# Reading a Minibinder Interface, One Mutation at a Time

The target is a DUF4160 domain-containing protein from Alphaproteobacteria, shown here as a sequence that may be one domain of it.

Target sequence: MTPPDQPLAAAAEDHDDEAMFEMANLYPRTTGLPMTVWVSPRGKARHDARVKVSRIGGDRMVIEDAAVVAIRPAPALLEGALGTEDLAAVIRWIKLNQEALVEYWDGTADTADLVARLRRI

Starting binder, the first baseline: QRIRDIQREFDEDRAEVFFQYGPGIMMVAPVPSKSALTPERIRRLAERAERRPAPALERLRRKLAR

Predicted complex (target, then binder):
């Protein structure tokens, strides 16, 4: 990022607002899951939709140590490790909410829409 | 909105900085590479994140104001 006071050297870099984007930090009380999950829109990602799953129970996330679970074509563990019961819960939650999660990824729903539509397990 | 936590994640192709305010909306800044992720850059990004708590809502308000 160029500092805001400097002359434009490369116009594409001066759109700092366009570089930042929203995503969702979802606690157990919102989802019914035993752990925190993070969900994002596609943005400039080179992969398909997925959920970042905390490997620490409760309201904590350490993103560099998160498990990654695919949303489609069917939910499946992609990276990291989760216990059998935790993975099963995440898979159930993704199946229950698959349409909402895909619409959020595709950019047709914003974060407020997503949170309003989520169903708890 | 006050940032409660800042985390970083590196993908071989890029890096992202995550600014968490608690439950719900959080802000993410993609960064071109590890070398571009300096303490000064993180500080500037954090200041921007604290000043813009609802950027999607702000874009909508600007669109409706036309």
């Amino acid at each position: 990022m160029t500092p805001p006071d400097q002359p434009l050297a490369a116009a594409a870099e001066d759109h700092d607002d366009e570089a930042m984007f929203e995503m969702a930090n979802l606690y157990p009380r919102t989802t019914g899951l035993p752990m925190t999950v993070w969900v994002s829109p596609r943005g400039k990602a080179r992969h398909d939709a997925r959920v970042k799953v905390s490997r620490i129970g409760g309201d904590r996330m350490v993103i560099e140590d998160a498990a990654v679970v695919a949303i489609r074509p069917a939910p499946a563990l992609l990276e990291g490790a989760l216990g059998t019961e935790d993975l099963a819960a995440v898979i159930r939650w993704i199946k229950l909410n698959q349409e909402a999660l895909v619409e959020y990824w595709d950019g047709t729903a914003d974060t407020a829409d997503l949170v309003a539509r989520l169903r708890r397990i | 909105q006050r940032i409660r936590d800042i985390q970083r994640e590196f993908d071989e192709d890029r890096a992202e900085v995550f600014f968490q305010y608690g439950p719900g909306i959080m802000m993410v800044a993609p960064v071109p590479s590890k070398s571009a992720l300096t303490p000064e850059r993180i500080r500037r990004l954090a200041e921007r994140a604290e000043r813009r708590p609802a950027p999607a809502l702000e874009r909508l308000r600007r669109k409706l104001a036309r």

Every structure and every outcome below was computed, not measured at the bench.

## Round 1: P23V and R41M

P23 sat in the loop before the binder's third strand, against the target's Y27. R41, on the helix, had no steady contact with the target. The pair was strongly disfavored by the calculation, and the baseline stayed as it was. The model no longer settled on one placement of the binder, so there are no new contacts to read. Losing the contact between proline and the aromatic ring of Y27 may have contributed, but the two mutations were not separated.

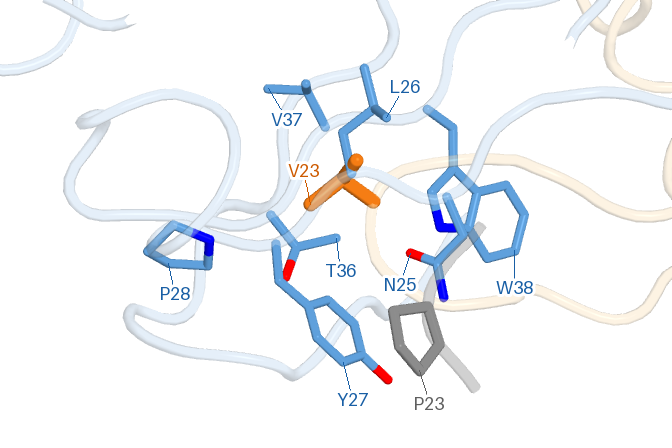
Close-up of P23V laid onto the earlier design's pose, with the old side chain in gray, the new one in orange and target residues including N25, Y27 and W38 in blue. In every panel, a dashed line is a polar contact in that particular model; the text counts only contacts that most of the models share.

## Round 2: F10H and A49G

F10, on the binder's first strand, grazed the target's E64. A49, on the helix, rested against the target's M20. By the score the double mutant was plainly inferior, and neither mutation was kept. H10 made no steady contact, and G49 only grazed M20. Elsewhere, the backbone hydrogen bond from the binder's G22 to the target's N25 disappeared, as did A29's contact with M20. Glycine has no side chain to offer a methionine, which probably explains the weaker touch at position 49.

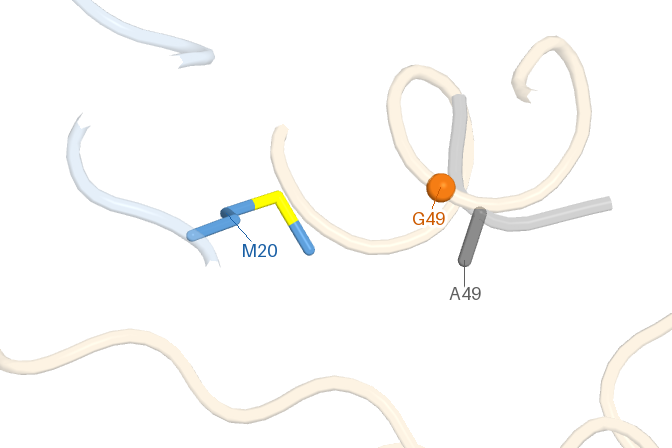
Close-up of A49G beside the target's M20.

## Round 3: E9A and F18V

E9, on the first strand, formed a salt bridge with the target's K52 and also lay against I63. F18, on the second strand, packed against the target's M23, W38 and I63. Together the mutations were predicted to be severely damaging, and the baseline was unchanged. Again no single placement emerged. One mutation removed a charge that had a partner and the other shrank an aromatic side chain. Either loss could plausibly hurt, and this round cannot divide the blame.

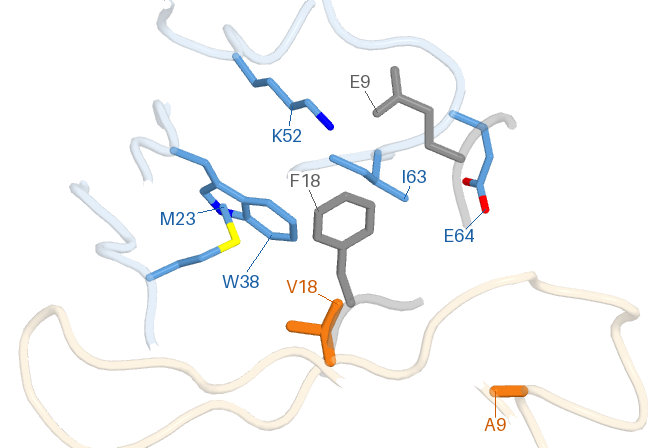
Close-up of F18V and E9A with the target's M23, W38, K52, I63 and E64.

## Round 4: I3P

I3 lay in the loop at the start of the binder and had no steady contact with the target. The mutation was disfavored by the calculation, by a plain margin, and was dropped. P3 touched nothing either, while the binder's K63 gained a salt bridge with the target's D113. The contacts therefore do not explain the result.

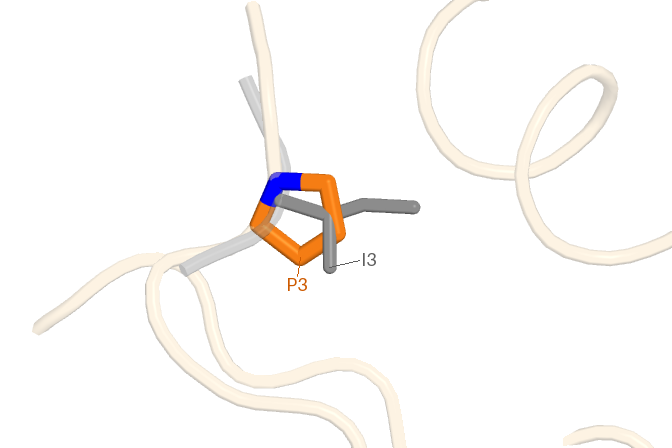
Close-up of I3P, where no target residue is close enough to be drawn.

## Round 5: Q20I

Q20, on the second strand, formed a hydrogen bond with the target's N25. Its replacement was superior by the score, clearly so, and I20 joined the baseline. The hydrogen bond was gone, and I20 packed against the target's W38 instead. A likely reason is that a greasy side chain suits the broad face of a tryptophan better than a polar amide does.

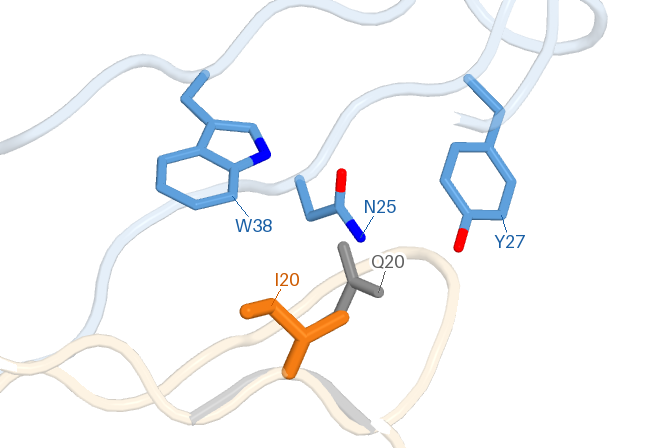
Close-up of Q20I with the target's N25, Y27 and W38.

## Round 6: R4Y and L45N

R4, on the first strand, grazed the target's Y27, and L45, on the helix, lightly touched M20. This pair was predicted to be highly damaging, so R4 and L45 remained. Y4 had no steady contact, and N45 only skimmed the target's D17 and M20. Asparagine's polar side chain is a poor match for methionine, which may be part of the answer, though R4Y could also have mattered.

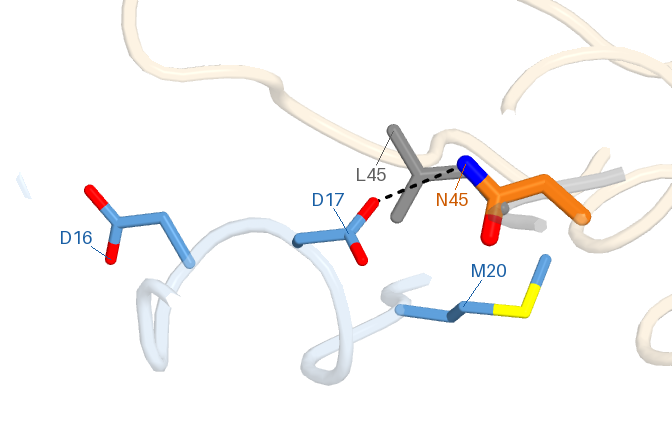
Close-up of L45N with the target's D16, D17 and M20.

## Round 7: F18V, A49M and R52I

F18 still packed against the target's M23, W38 and I63, while A49 and R52, both on the helix, each grazed M20. The calculation strongly disfavored the triple mutant, and the baseline stood. V18 kept only W38, M49 packed against M20, and I52 had no steady contact. The smaller valine probably could not span the patch that phenylalanine covered. The firmer contact at position 49 did not rescue the design.

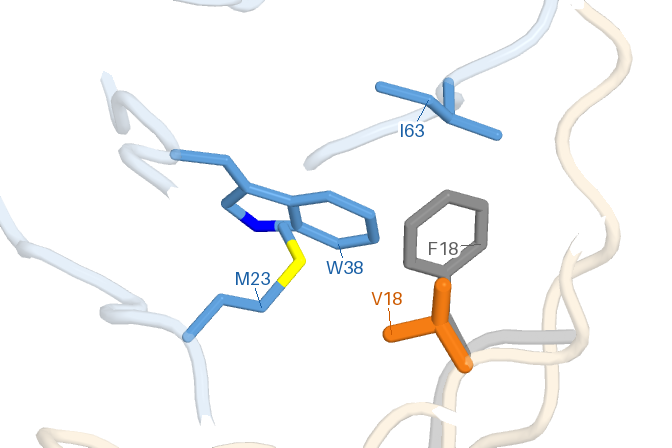
Close-up of F18V with the target's M23, W38 and I63.

## Round 8: M26I

M26, on the third strand, shared a backbone hydrogen bond with the target's M23 and packed against M23, N25 and W38. Made alone, this mutation was far inferior by the score, and M26 was retained. The model found no settled placement, leaving no contacts to explain the drop. Both side chains are hydrophobic, so lost greasiness is an unlikely cause.

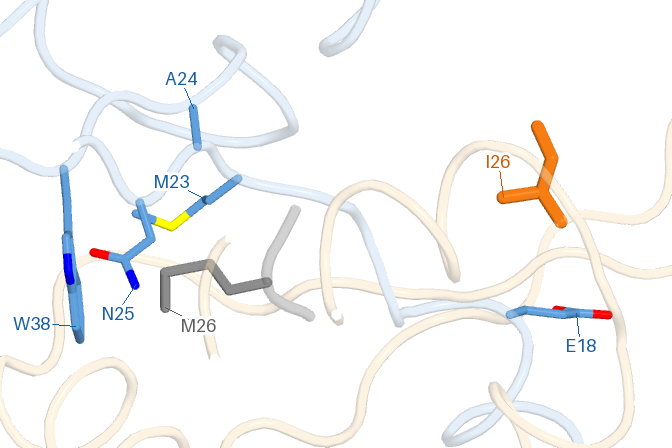
Close-up of M26I laid onto the earlier design's pose, with the target's E18, M23, A24, N25 and W38.

## Round 9: V28A and P53A

V28, on the third strand, shared a backbone hydrogen bond with the target's F21 and packed against F21 and M23. P53, on the helix, had no steady contact. The pair was predicted to be clearly advantageous, and both mutations entered the baseline. A28 kept all of V28's contacts, and A53 still touched nothing. The new contacts were elsewhere: the binder's R52 formed a hydrogen bond to the backbone of the target's M20, and K63 packed against D113 and formed a salt bridge with it. Those gains may account for the improvement, but it cannot be assigned to either mutation.

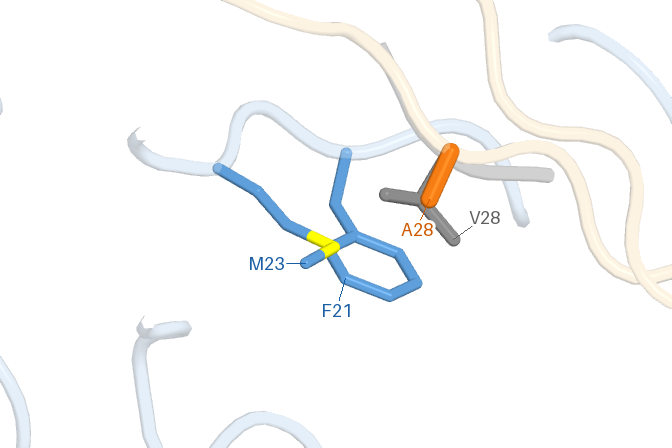
Close-up of V28A with the target's F21 and M23.

## Round 10: Y21F, M26I and R48E

Y21, on the second strand, had no steady contact. M26 kept its backbone hydrogen bond with the target's M23 and packed against M23, A24, N25 and W38. R48, on the helix, packed against D17 and M20. By the score this trio was clearly superior, and all three mutations were carried forward. F21 still touched nothing, and I26 kept everything but A24. E48 stayed against D17 and M20, even though its negative charge now lay near that of D17. The contacts do not explain the gain. M26I had failed alone in round 8, so its effect seems to depend on the surrounding sequence.

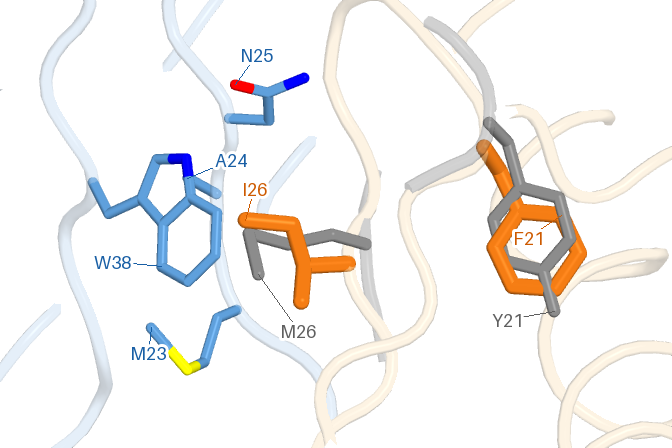
Close-up of M26I and Y21F with the target's M23, A24, N25 and W38.

## Round 11: I26P and L64E

I26 held the backbone hydrogen bond with the target's M23 and packed against M23, N25 and W38. L64, near the end of the helix, packed against V115. The two changes were predicted to be severely damaging, and neither was adopted. No settled placement was found. A charged glutamate is a poor partner for a valine, and proline restricts backbone hydrogen bonding, so either change could be responsible.

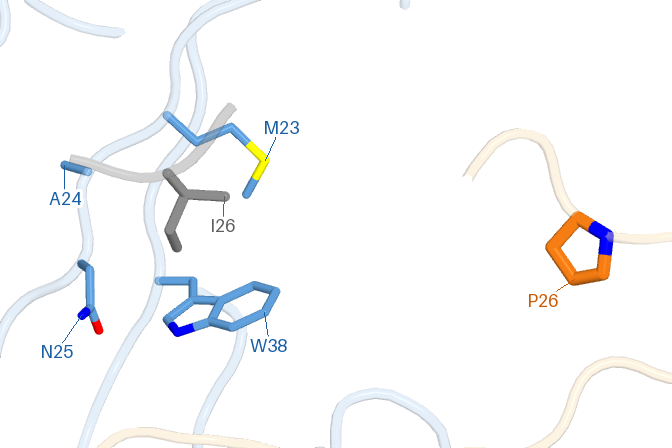
Close-up of I26P laid onto the earlier design's pose, with the target's M23, A24, N25 and W38.

## Round 12: F18K, A49R and A56D

F18 packed against the target's M23, W38 and I63, A49 against M20, and A56, also on the helix, grazed E22. The calculation disfavored this combination by a wide margin, and the baseline held. The binder's placement was again unsettled. Putting a charged lysine where an aromatic ring had met hydrophobic residues is one likely problem among three changes.

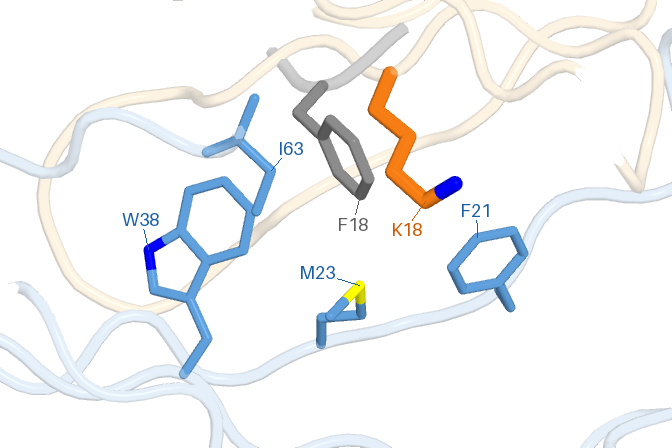
Close-up of F18K with the target's F21, M23, W38 and I63.

## Round 13: P23V and I26R

P23 still sat against the target's Y27, and I26 kept its backbone hydrogen bond with M23 and its packing against M23, N25 and W38. The double mutant was far inferior by the score, so P23 and I26 stayed. No reliable placement came out of the model. Arginine's charge probably fits poorly in the mostly hydrophobic surroundings of position 26, but P23V may share the blame.

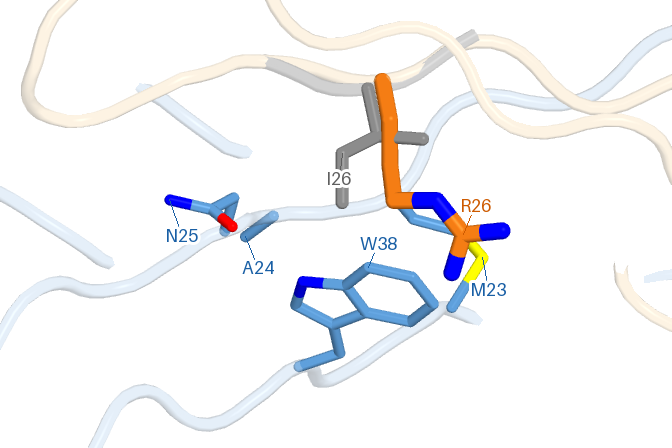
Close-up of I26R with the target's M23, A24, N25 and W38.

## Round 14: F10R, E16M and K63W

F10's backbone formed a hydrogen bond to the target's E64. E16, on the second strand, grazed F21. K63, on the helix, packed against A112 and A116 and formed a salt bridge with D113. The trio was predicted to be damaging, by a plain margin, and was not kept. R10 had no steady contact, M16 packed against F21, and W63 kept only A116. The binder's Q7 gained I63 and its D11 a salt bridge with the target's R50, while E9 lost E64. Tryptophan carries no charge to pair with D113, which may have outweighed the gains.

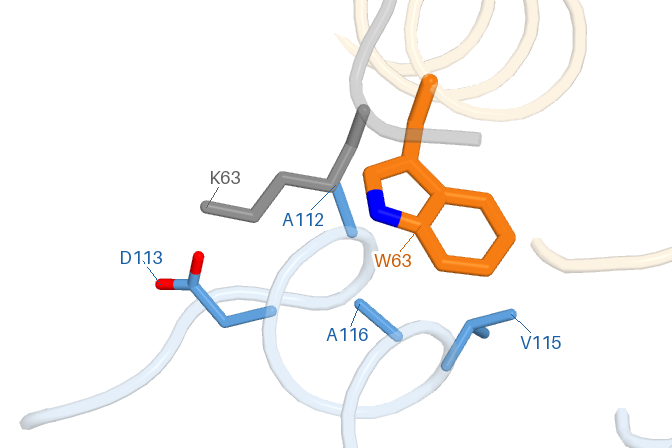
Close-up of K63W with the target's A112, D113, V115 and A116.

## Round 15: R8A, A28S and R52F

R8, on the first strand, grazed the target's I63 and E64. A28 held the backbone hydrogen bond with F21 and packed against F21 and M23. R52's side chain formed hydrogen bonds to the backbone of D17 and M20 and packed against M20. Together these mutations were strongly disfavored by the calculation, and the baseline was kept. A8 touched nothing steadily, S28 kept its hydrogen bond but not its packing, and F52 kept only the packing on M20. The binder's A29 gained M20, while E9 lost E64 and P30 lost F21. Phenylalanine's side chain cannot form the hydrogen bonds arginine made, a probable part of the cost.

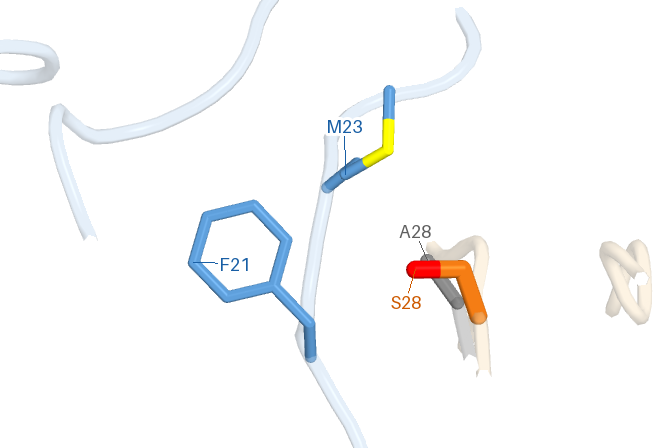
Close-up of A28S with the target's F21 and M23.

## Round 16: I20N and A28V

I20 packed against the target's W38, and A28 made its usual contacts with F21 and M23. The pair was predicted to be tolerated, scoring about level with the baseline, which was left unchanged. N20 exchanged W38 for a hydrogen bond to N25, V28 repeated A28's contacts, and the binder's Q7 gained I63. Gains and losses may simply have balanced.

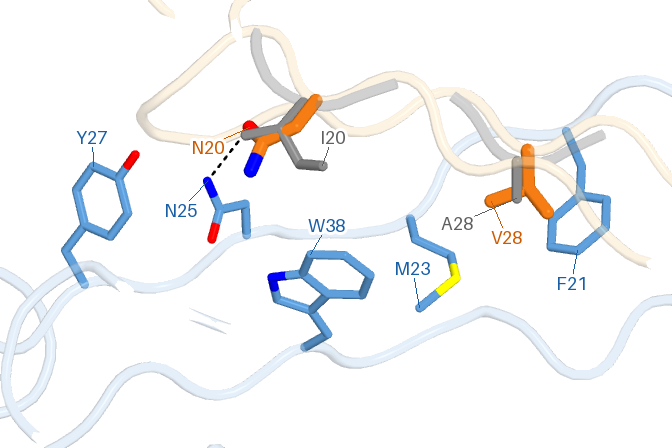
Close-up of A28V and I20N with the target's F21, M23, N25, Y27 and W38.

## The final design

The best design overall is the baseline from round 10, carrying Q20I, Y21F, M26I, V28A, R48E and P53A. By the score it is far superior to the starting design.

Final binder: QRIRDIQREFDEDRAEVFFIFGPGIIMAAPVPSKSALTPERIRRLAEEAERRAAPALERLRRKLAR

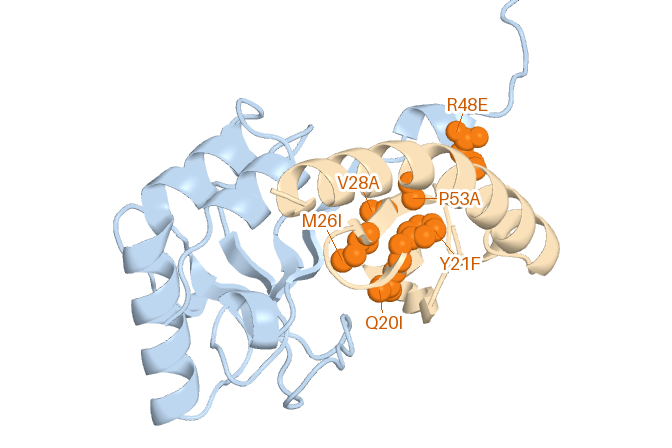
The whole final complex, with the target in pale blue, the binder in pale orange and the side chains that differ from the start as orange spheres.

## What this target wants from a binder

The predictions favor a hydrophobic center on the binder's strands. Position 18 appears to need a large aromatic side chain against the target's M23, W38 and I63: valine and lysine both fared badly there, though always alongside other mutations. At position 20, isoleucine against W38 beat glutamine, while asparagine was tolerated in company.

The third strand pairs with the target through backbone hydrogen bonds at positions 26 and 28. Position 26 favors a hydrophobic side chain, but isoleucine succeeded only in a later context, and designs with proline or arginine there failed. Position 28 accepts alanine or valine; serine appeared only in a failed trio. P23 is best kept beside Y27, since both pairs containing P23V did very poorly.

On the helix, L45 and a small alanine at position 49 suit M20, and L64 suits V115. The target's acidic residues favor basic partners, such as K63 with D113, and R52 is worth keeping for its hydrogen bonds. R48E is a caution against treating charge as a strict rule. On the first strand, E9 matches K52.

The predictions advise against placing charge in the hydrophobic center, trimming F18, or judging a mutation by its contacts alone: I3P touched nothing and still scored worse.